The target, a bacterial cupin domain protein: MIIDFNQIEEVRIDGFKGGRGELLTRNFVDACNKIMYSILKPGASSGFHTHVCNSEIIYIVSGIATFHYDDHVETATAGQVHYCPMGHSHYMENDTTENLVYFAVVPEHH

The starting design, a 64-residue minibinder: QLNTPLTREELLAIARASGRREVRRAARRDRRAGRRMLRAIERLADRLVPMTSVEQQAFIIQNL

Predicted complex (target, then binder):
Amino acid sequence: MIIDFNQIEEVRIDGFKGGRGELLTRNFVDACNKIMYSILKPGASSGFHTHVCNSEIIYIVSGIATFHYDDHVETATAGQVHYCPMGHSHYMENDTTENLVYFAVVPEHH
Amino acid sequence: QLNTPLTREELLAIARASGRREVRRAARRDRRAGRRMLRAIERLADRLVPMTSVEQQAFIIQNL
Repeated sequence: MIIDFNQIEEVRIDGFKGGRGELLTRNFVDACNKIMYSILKPGASSGFHTHVCNSEIIYIVSGIATFHYDDHVETATAGQVHYCPMGHSHYMENDTTENLVYFAVVPEHH
Repeated sequence: QLNTPLTREELLAIARASGRREVRRAARRDRRAGRRMLRAIERLADRLVPMTSVEQQAFIIQNL
């Protein structure tokens, strides 16, 4: 199947997972995966969370992401991937004045 | 259709997958605790059925 995010209605979320500011996101979800195309607005962040039965794979399309991954702080830019394995915790923030655009998958693990 | 609300079957499948470890943890305590947890997860999925696609997506990506 082909997922065309341009045909998916955008969801606006303030304070995603207990973060701050605005997330705009287009999603396709089933029992196996959350598949997301997202814009984290300037100064926005997700909240700190743990992946218990899943993981997260975040490909940066444009902008600069600051990841707080377990007890580390890391940055990623266009073409790079942030990977949060199962059992690990993270949040993402956009400390810049530009949109952070990313593609993400949250696969479920059995 | 990509903007059509998820069906009850689809929502149950998502909720069960998300809650799998919690059900197993409760079941190790006793079988009735496992079944109560499973029913609570299924009731959560049923609350999403009447929502719009946007509302379902917002809930799922934040909570499941």

The site combines strands and loops. The target offers hydrophobic side chains such as Ile8, Ile13, Phe16, Phe28 and Val29, interspersed with polar ones such as Glu9, Asn27 and Lys34. The binder meets them with its N-terminal loop, its first and third helices and its C-terminal residue. All structures and binding effects here are computed rather than measured, reflecting how a structure prediction model judges the interface.

Round 1: What does Q57Y, in the binder's third helix, do?

Prediction: Binding is reduced. Gln57 only grazes target Val11, Asn27 and Val29, whereas tyrosine rests against Asn27, Phe28 and Val29. Meanwhile, binder Asn3 loses its hydrogen bond to the backbone of target Gln7, so fitting the ring may disturb the neighbouring interface. Gln57 stays.

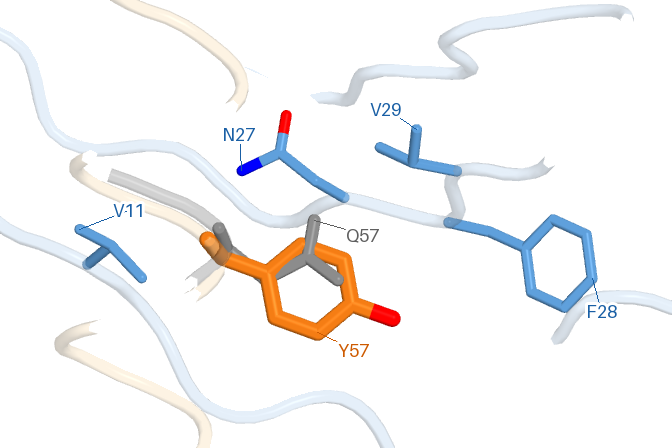
Q57Y beside target Asn27, Phe28 and Val29, with the old side chain gray, the new one orange and target residues blue. Only one of the repeated predictions is pictured each time, with dashes for its possible hydrogen bonds; the text follows the consensus of the predictions, so the two can differ.

Round 2: How does L2W/V54K, in the N-terminal loop and third helix, fare?

Prediction: Binding is improved. Binder Leu2 touches target Ile8 and Phe28, and tryptophan extends that reach to Met1, Ile2, Ile3 and Gln7. Lys54 lies against target Glu9 and Val11, as valine does. The broad indole covering a largely hydrophobic patch is a plausible explanation, though the substitutions are not tested separately. Both are carried forward.

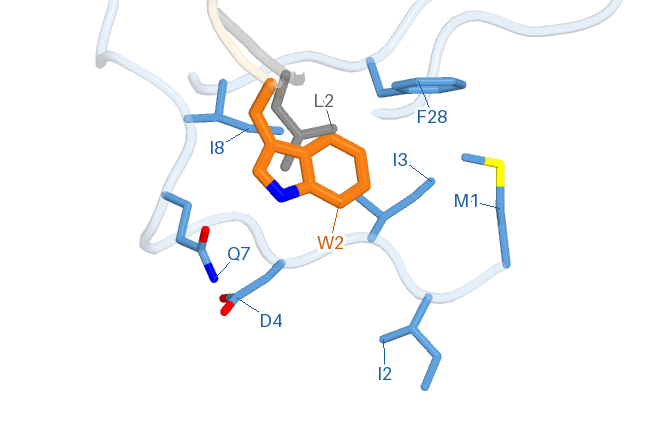
L2W with target Met1, Ile2, Ile3, Gln7, Ile8 and Phe28.

Round 3: What happens with A13W in the first helix?

Prediction: The effect is strongly negative. Binder Ala13 just brushes target Ala31. Tryptophan presses against it but finds no other partner, and binder Gln62 loses contact with target Ile13. The added bulk may shift how the binder sits, and it is not kept.

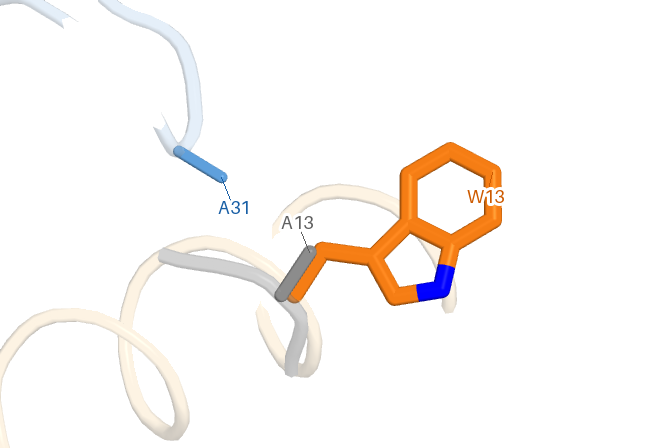
A13W next to target Ala31.

Round 4: What about I61Y in the third helix?

Prediction: This design binds worse than the best design so far. Binder Ile61 nestles among target Ile13, Phe16, Asn27 and Met36. Tyrosine trades Ile13 and Asn27 for Leu23 and Thr25, while binder Gln62 also leaves target Ile13. This mostly nonpolar patch seems to suit the branched isoleucine, which stays.

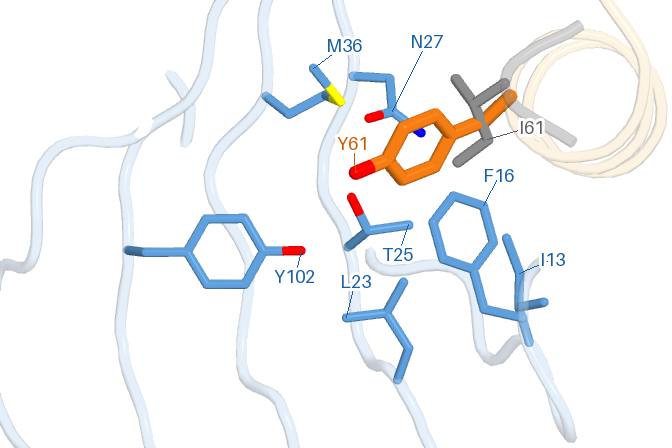
I61Y among target Ile13, Phe16, Leu23, Thr25, Asn27 and Met36.

Round 5: What does K54S do to binding?

Prediction: Binding is essentially unchanged. Serine replaces lysine's packing against target Glu9 and Val11 with a hydrogen bond to Glu9, and binder Ile61 picks up target Lys34. These exchanges may balance, suggesting that a positive charge is dispensable here. Lys54 remains.

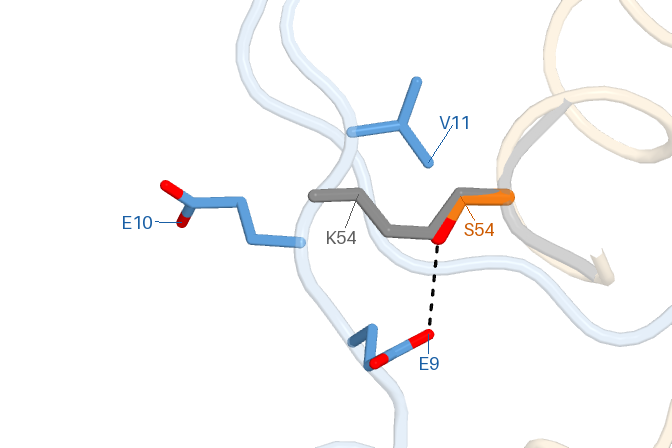
K54S near target Glu9, Glu10 and Val11.

Round 6: How does Q57I fare?

Prediction: The substitution strengthens binding. Where glutamine skims target Asn27 and Val29, isoleucine settles against both. Binder Asn3 gains contact with target Ile8, and Lys54 gains a hydrogen bond to the backbone of target Glu10, although Ile61 loses target Met36. A compact hydrophobic side chain probably fits here better than polar glutamine or bulky tyrosine. Ile57 joins Trp2 and Lys54 in the best design so far.

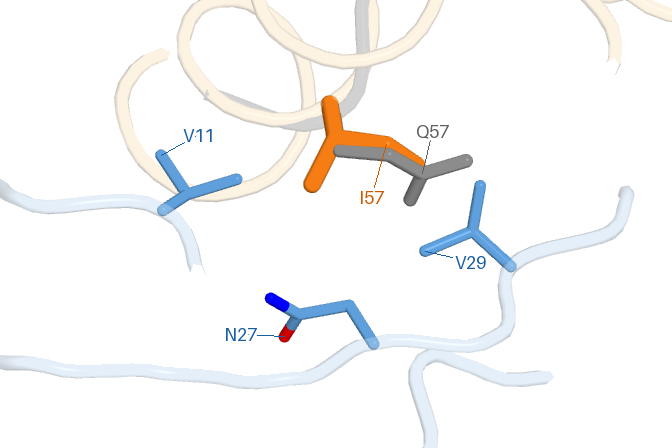
Q57I with target Val11, Asn27 and Val29.

Round 7: What follows from W2L/I57Q, which restores two starting residues?

Prediction: The design is inferior by the score. Leu2 keeps target Ile8 and Phe28 but gives up Ile2, Ile3 and Gln7, while Gln57 keeps target Asn27 but loses Val29. Binder Lys54 also loses its hydrogen bond. Reduced hydrophobic coverage is a likely cause, though each position's share is unknown. Trp2 and Ile57 stay.

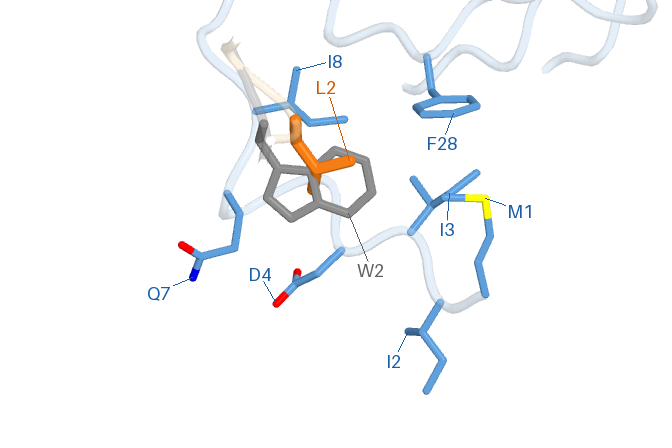
W2L beside target Ile2, Ile3, Gln7, Ile8 and Phe28.

Round 8: What is the effect of R24V in the first helix?

Prediction: Binding stays about the same. Binder Arg24 hardly reaches target His110, and valine has no consistent partner. The position appears peripheral, and the substitution is not adopted.

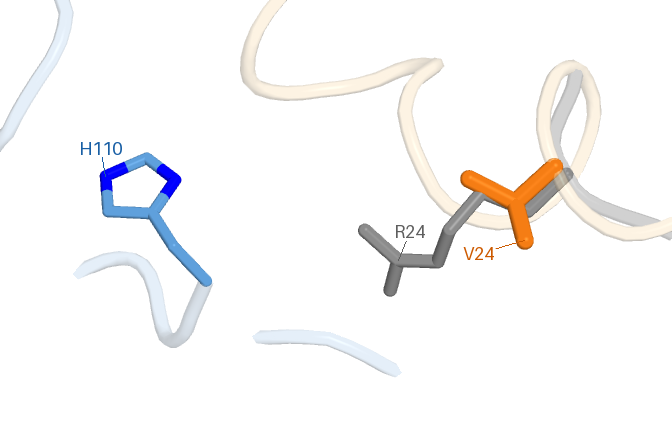
R24V near target His110.

Round 9: What does N3S do in the N-terminal loop?

Prediction: It weakens binding. Binder Asn3 hydrogen bonds to the backbone of target Gln7 and Glu9 and lies against Ile8 and Glu9. Serine makes only glancing contact with Gln7 and Glu9, probably because it is too short to span those backbone groups. Binder Trp2 also loses target Ile2, and Lys54 its bond to target Glu10. Asn3 is retained.

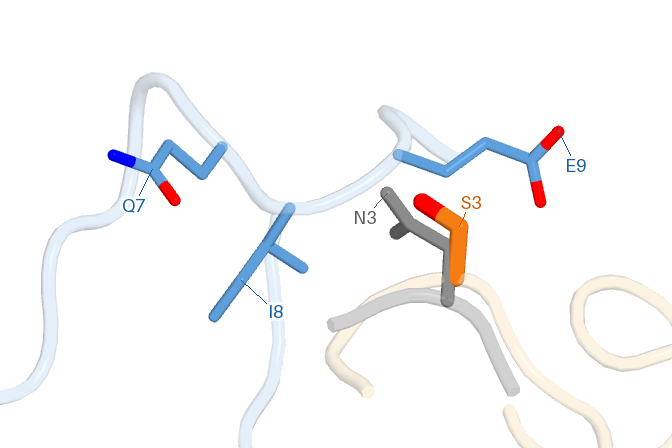
N3S alongside target Gln7, Ile8 and Glu9.

Round 10: How does S18D/I61F, in the first and third helices, fare?

Prediction: Binding is greatly reduced. Ser18 lightly touches target Glu108, while Asp18 has no lasting contact, perhaps because like charges repel. Phe61 keeps target Ile13 and Phe16, loses Asn27 and adds Leu23, Thr25 and Met36. Binder Lys54 loses its hydrogen bond, and Gln62 trades target Ile13 for the Lys17 backbone. This round alone cannot assign the loss to either substitution, and neither is kept.

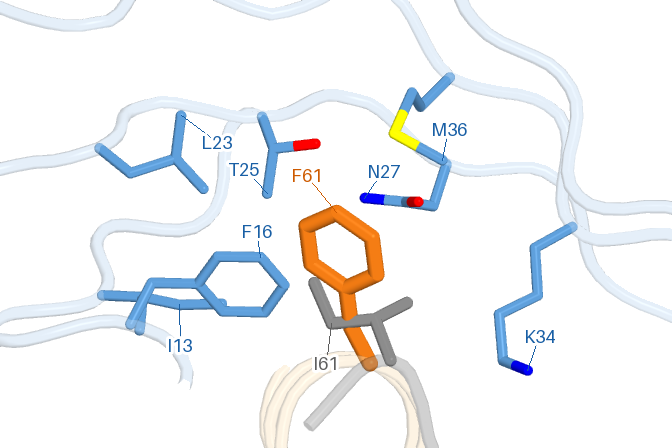
I61F among target Ile13, Phe16, Leu23, Thr25, Asn27 and Met36.

Round 11: What about A13F?

Prediction: The effect is negative. Phenylalanine, like alanine, only brushes target Ala31, so the contacts do not explain the loss. Together with the tryptophan result, it suggests that large rings are unwelcome here. Binder Ala13 stays.

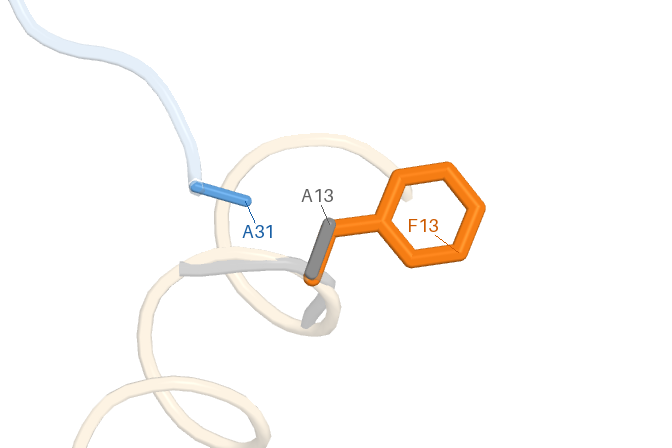
A13F next to target Ala31.

Round 12: What happens with W2Y/L64H, at opposite ends of the binder?

Prediction: The design binds worse. Tyr2 hydrogen bonds to the backbone of target Ile2 and Asp4 and still touches Gln7, Ile8 and Phe28, but no longer packs against Ile2 and Ile3. His64 preserves leucine's backbone hydrogen bond to target Lys34. The new polar bonds may not repay the lost hydrophobic cover, though histidine could also contribute. Both are discarded.

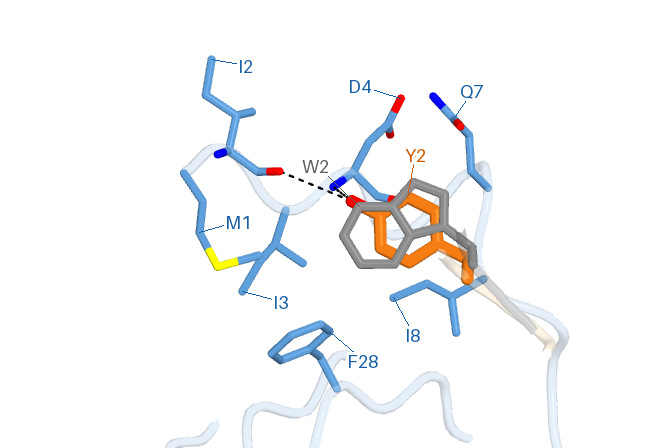
W2Y with target Ile2, Ile3, Asp4, Gln7, Ile8 and Phe28.

Round 13: What does I14K/L64V, in the first helix and at the C terminus, do?

Prediction: Binding is reduced. Binder Ile14 rests on target Val29 and Asp30. Lysine keeps both and adds packing with Ala31 and Lys34, hydrogen bonds to the Asp30 and Asn33 backbone, and a salt bridge with Glu108. However, Val64 lacks the backbone bond to target Lys34, and binder Ala17, Asn3 and Lys54 lose contacts too. These losses, or the cost of stripping water from lysine, may outweigh the gains. The pair is dropped.

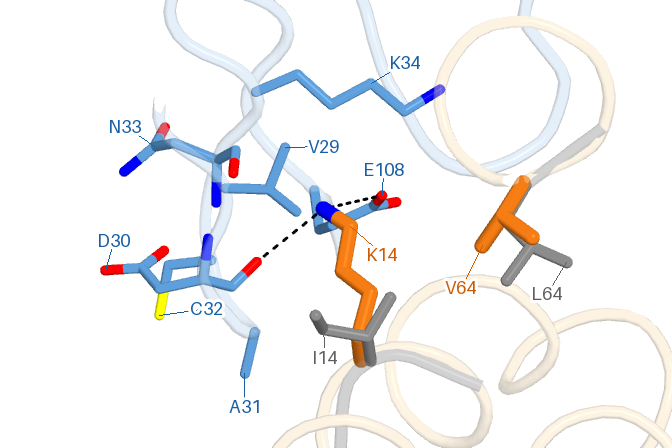
I14K/L64V with target Val29, Asp30, Ala31, Asn33, Lys34 and Glu108.

Round 14: How does R21P in the first helix fare?

Prediction: There is little change in binding. Binder Arg21 lies against target Val52 and Cys53, while proline touches only Cys53. Proline often disrupts helices but seems tolerated here, and the Val52 contact appears to matter little. Arg21 remains.

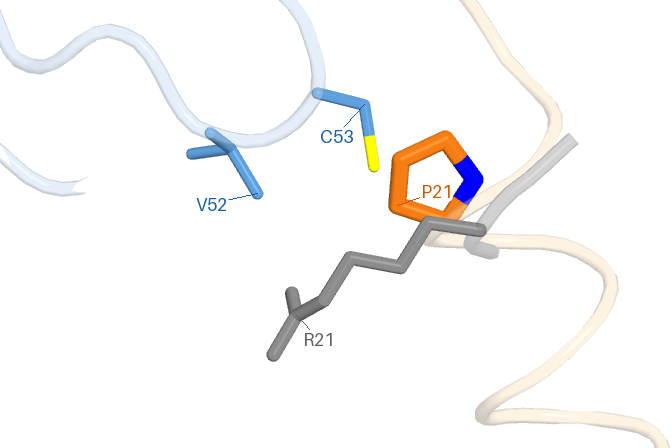
R21P beside target Val52 and Cys53.

Round 15: What is the effect of I61D?

Prediction: The design is far inferior by the score. Isoleucine contacts target Ile13, Phe16 and Asn27, but with aspartate the model cannot place the binder reliably, so its contacts are unknown. Putting a carboxylate against this largely hydrophobic patch is probably costly. Ile61 stays.

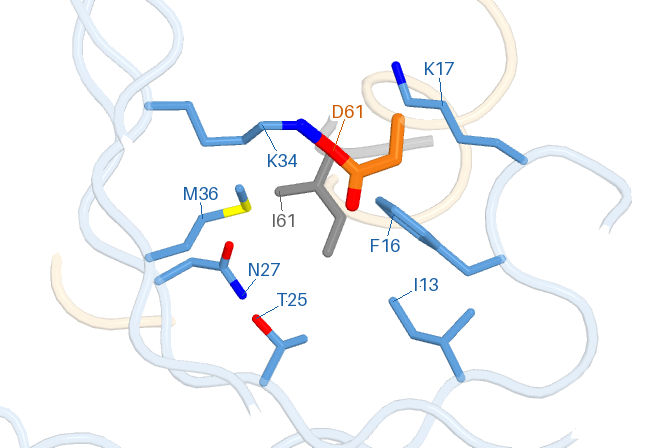
I61D with target Ile13, Phe16 and Asn27.

Round 16: What does I61F do on its own?

Prediction: Binding is much weaker. Isoleucine's fit against target Ile13, Phe16 and Asn27 gives way to an arrangement too uncertain to interpret. Phenylalanine is thus enough for a large predicted loss without S18D, suggesting that shape matters here as well as hydrophobicity. It is not kept.

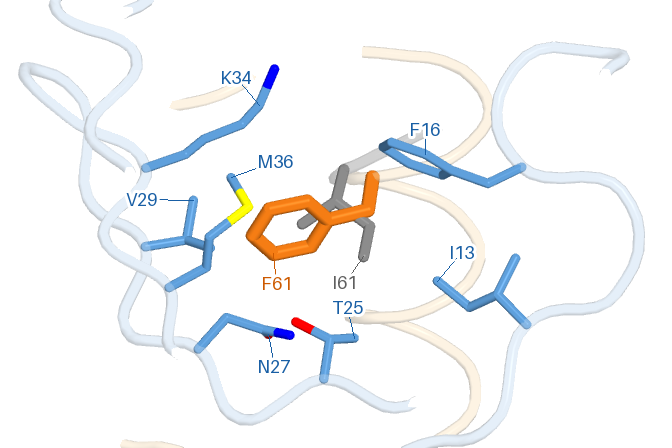
I61F with target Ile13, Phe16, Asn27 and Met36.

The best design overall carries L2W/V54K/Q57I. It is predicted to bind better than the starting design, and its interface is modelled with confidence.

Its sequence: QWNTPLTREELLAIARASGRREVRRAARRDRRAGRRMLRAIERLADRLVPMTSKEQIAFIIQNL

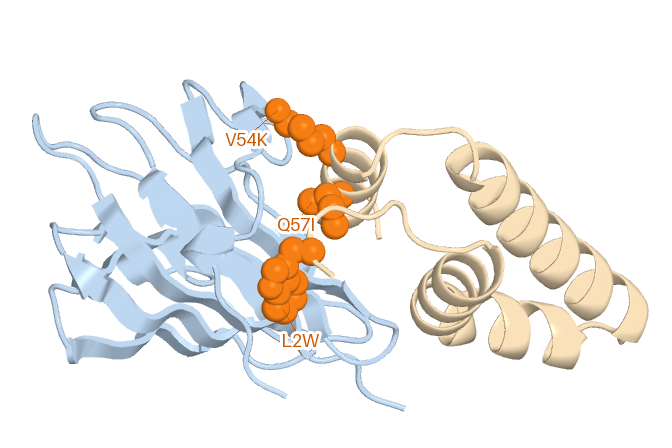
The whole final complex, with the target pale blue, the binder pale orange and the L2W/V54K/Q57I side chains as orange spheres.

For this target, the predictions favor well-fitted hydrophobic side chains supported by hydrogen bonds. In the binder's N-terminal loop, that means Asn3 to engage the backbone of target Gln7 and Glu9, and probably a broad tryptophan at position 2 over target Ile2, Ile3, Ile8 and Phe28, although that position is never varied alone. In the third helix, they favor isoleucine at 57 against target Asn27 and Val29, and at 61 against target Ile13, Phe16 and Asn27. The best design also keeps Ile14 and Ile60 on target Val29, and the backbone bond from Leu64 to target Lys34.

Binder positions 21, 24 and 54 tolerate the replacements tried singly. The predictions argue against aromatic rings at 13, 57 and 61, aspartate at 61 and serine at 3, even where a substitution reaches more of the target.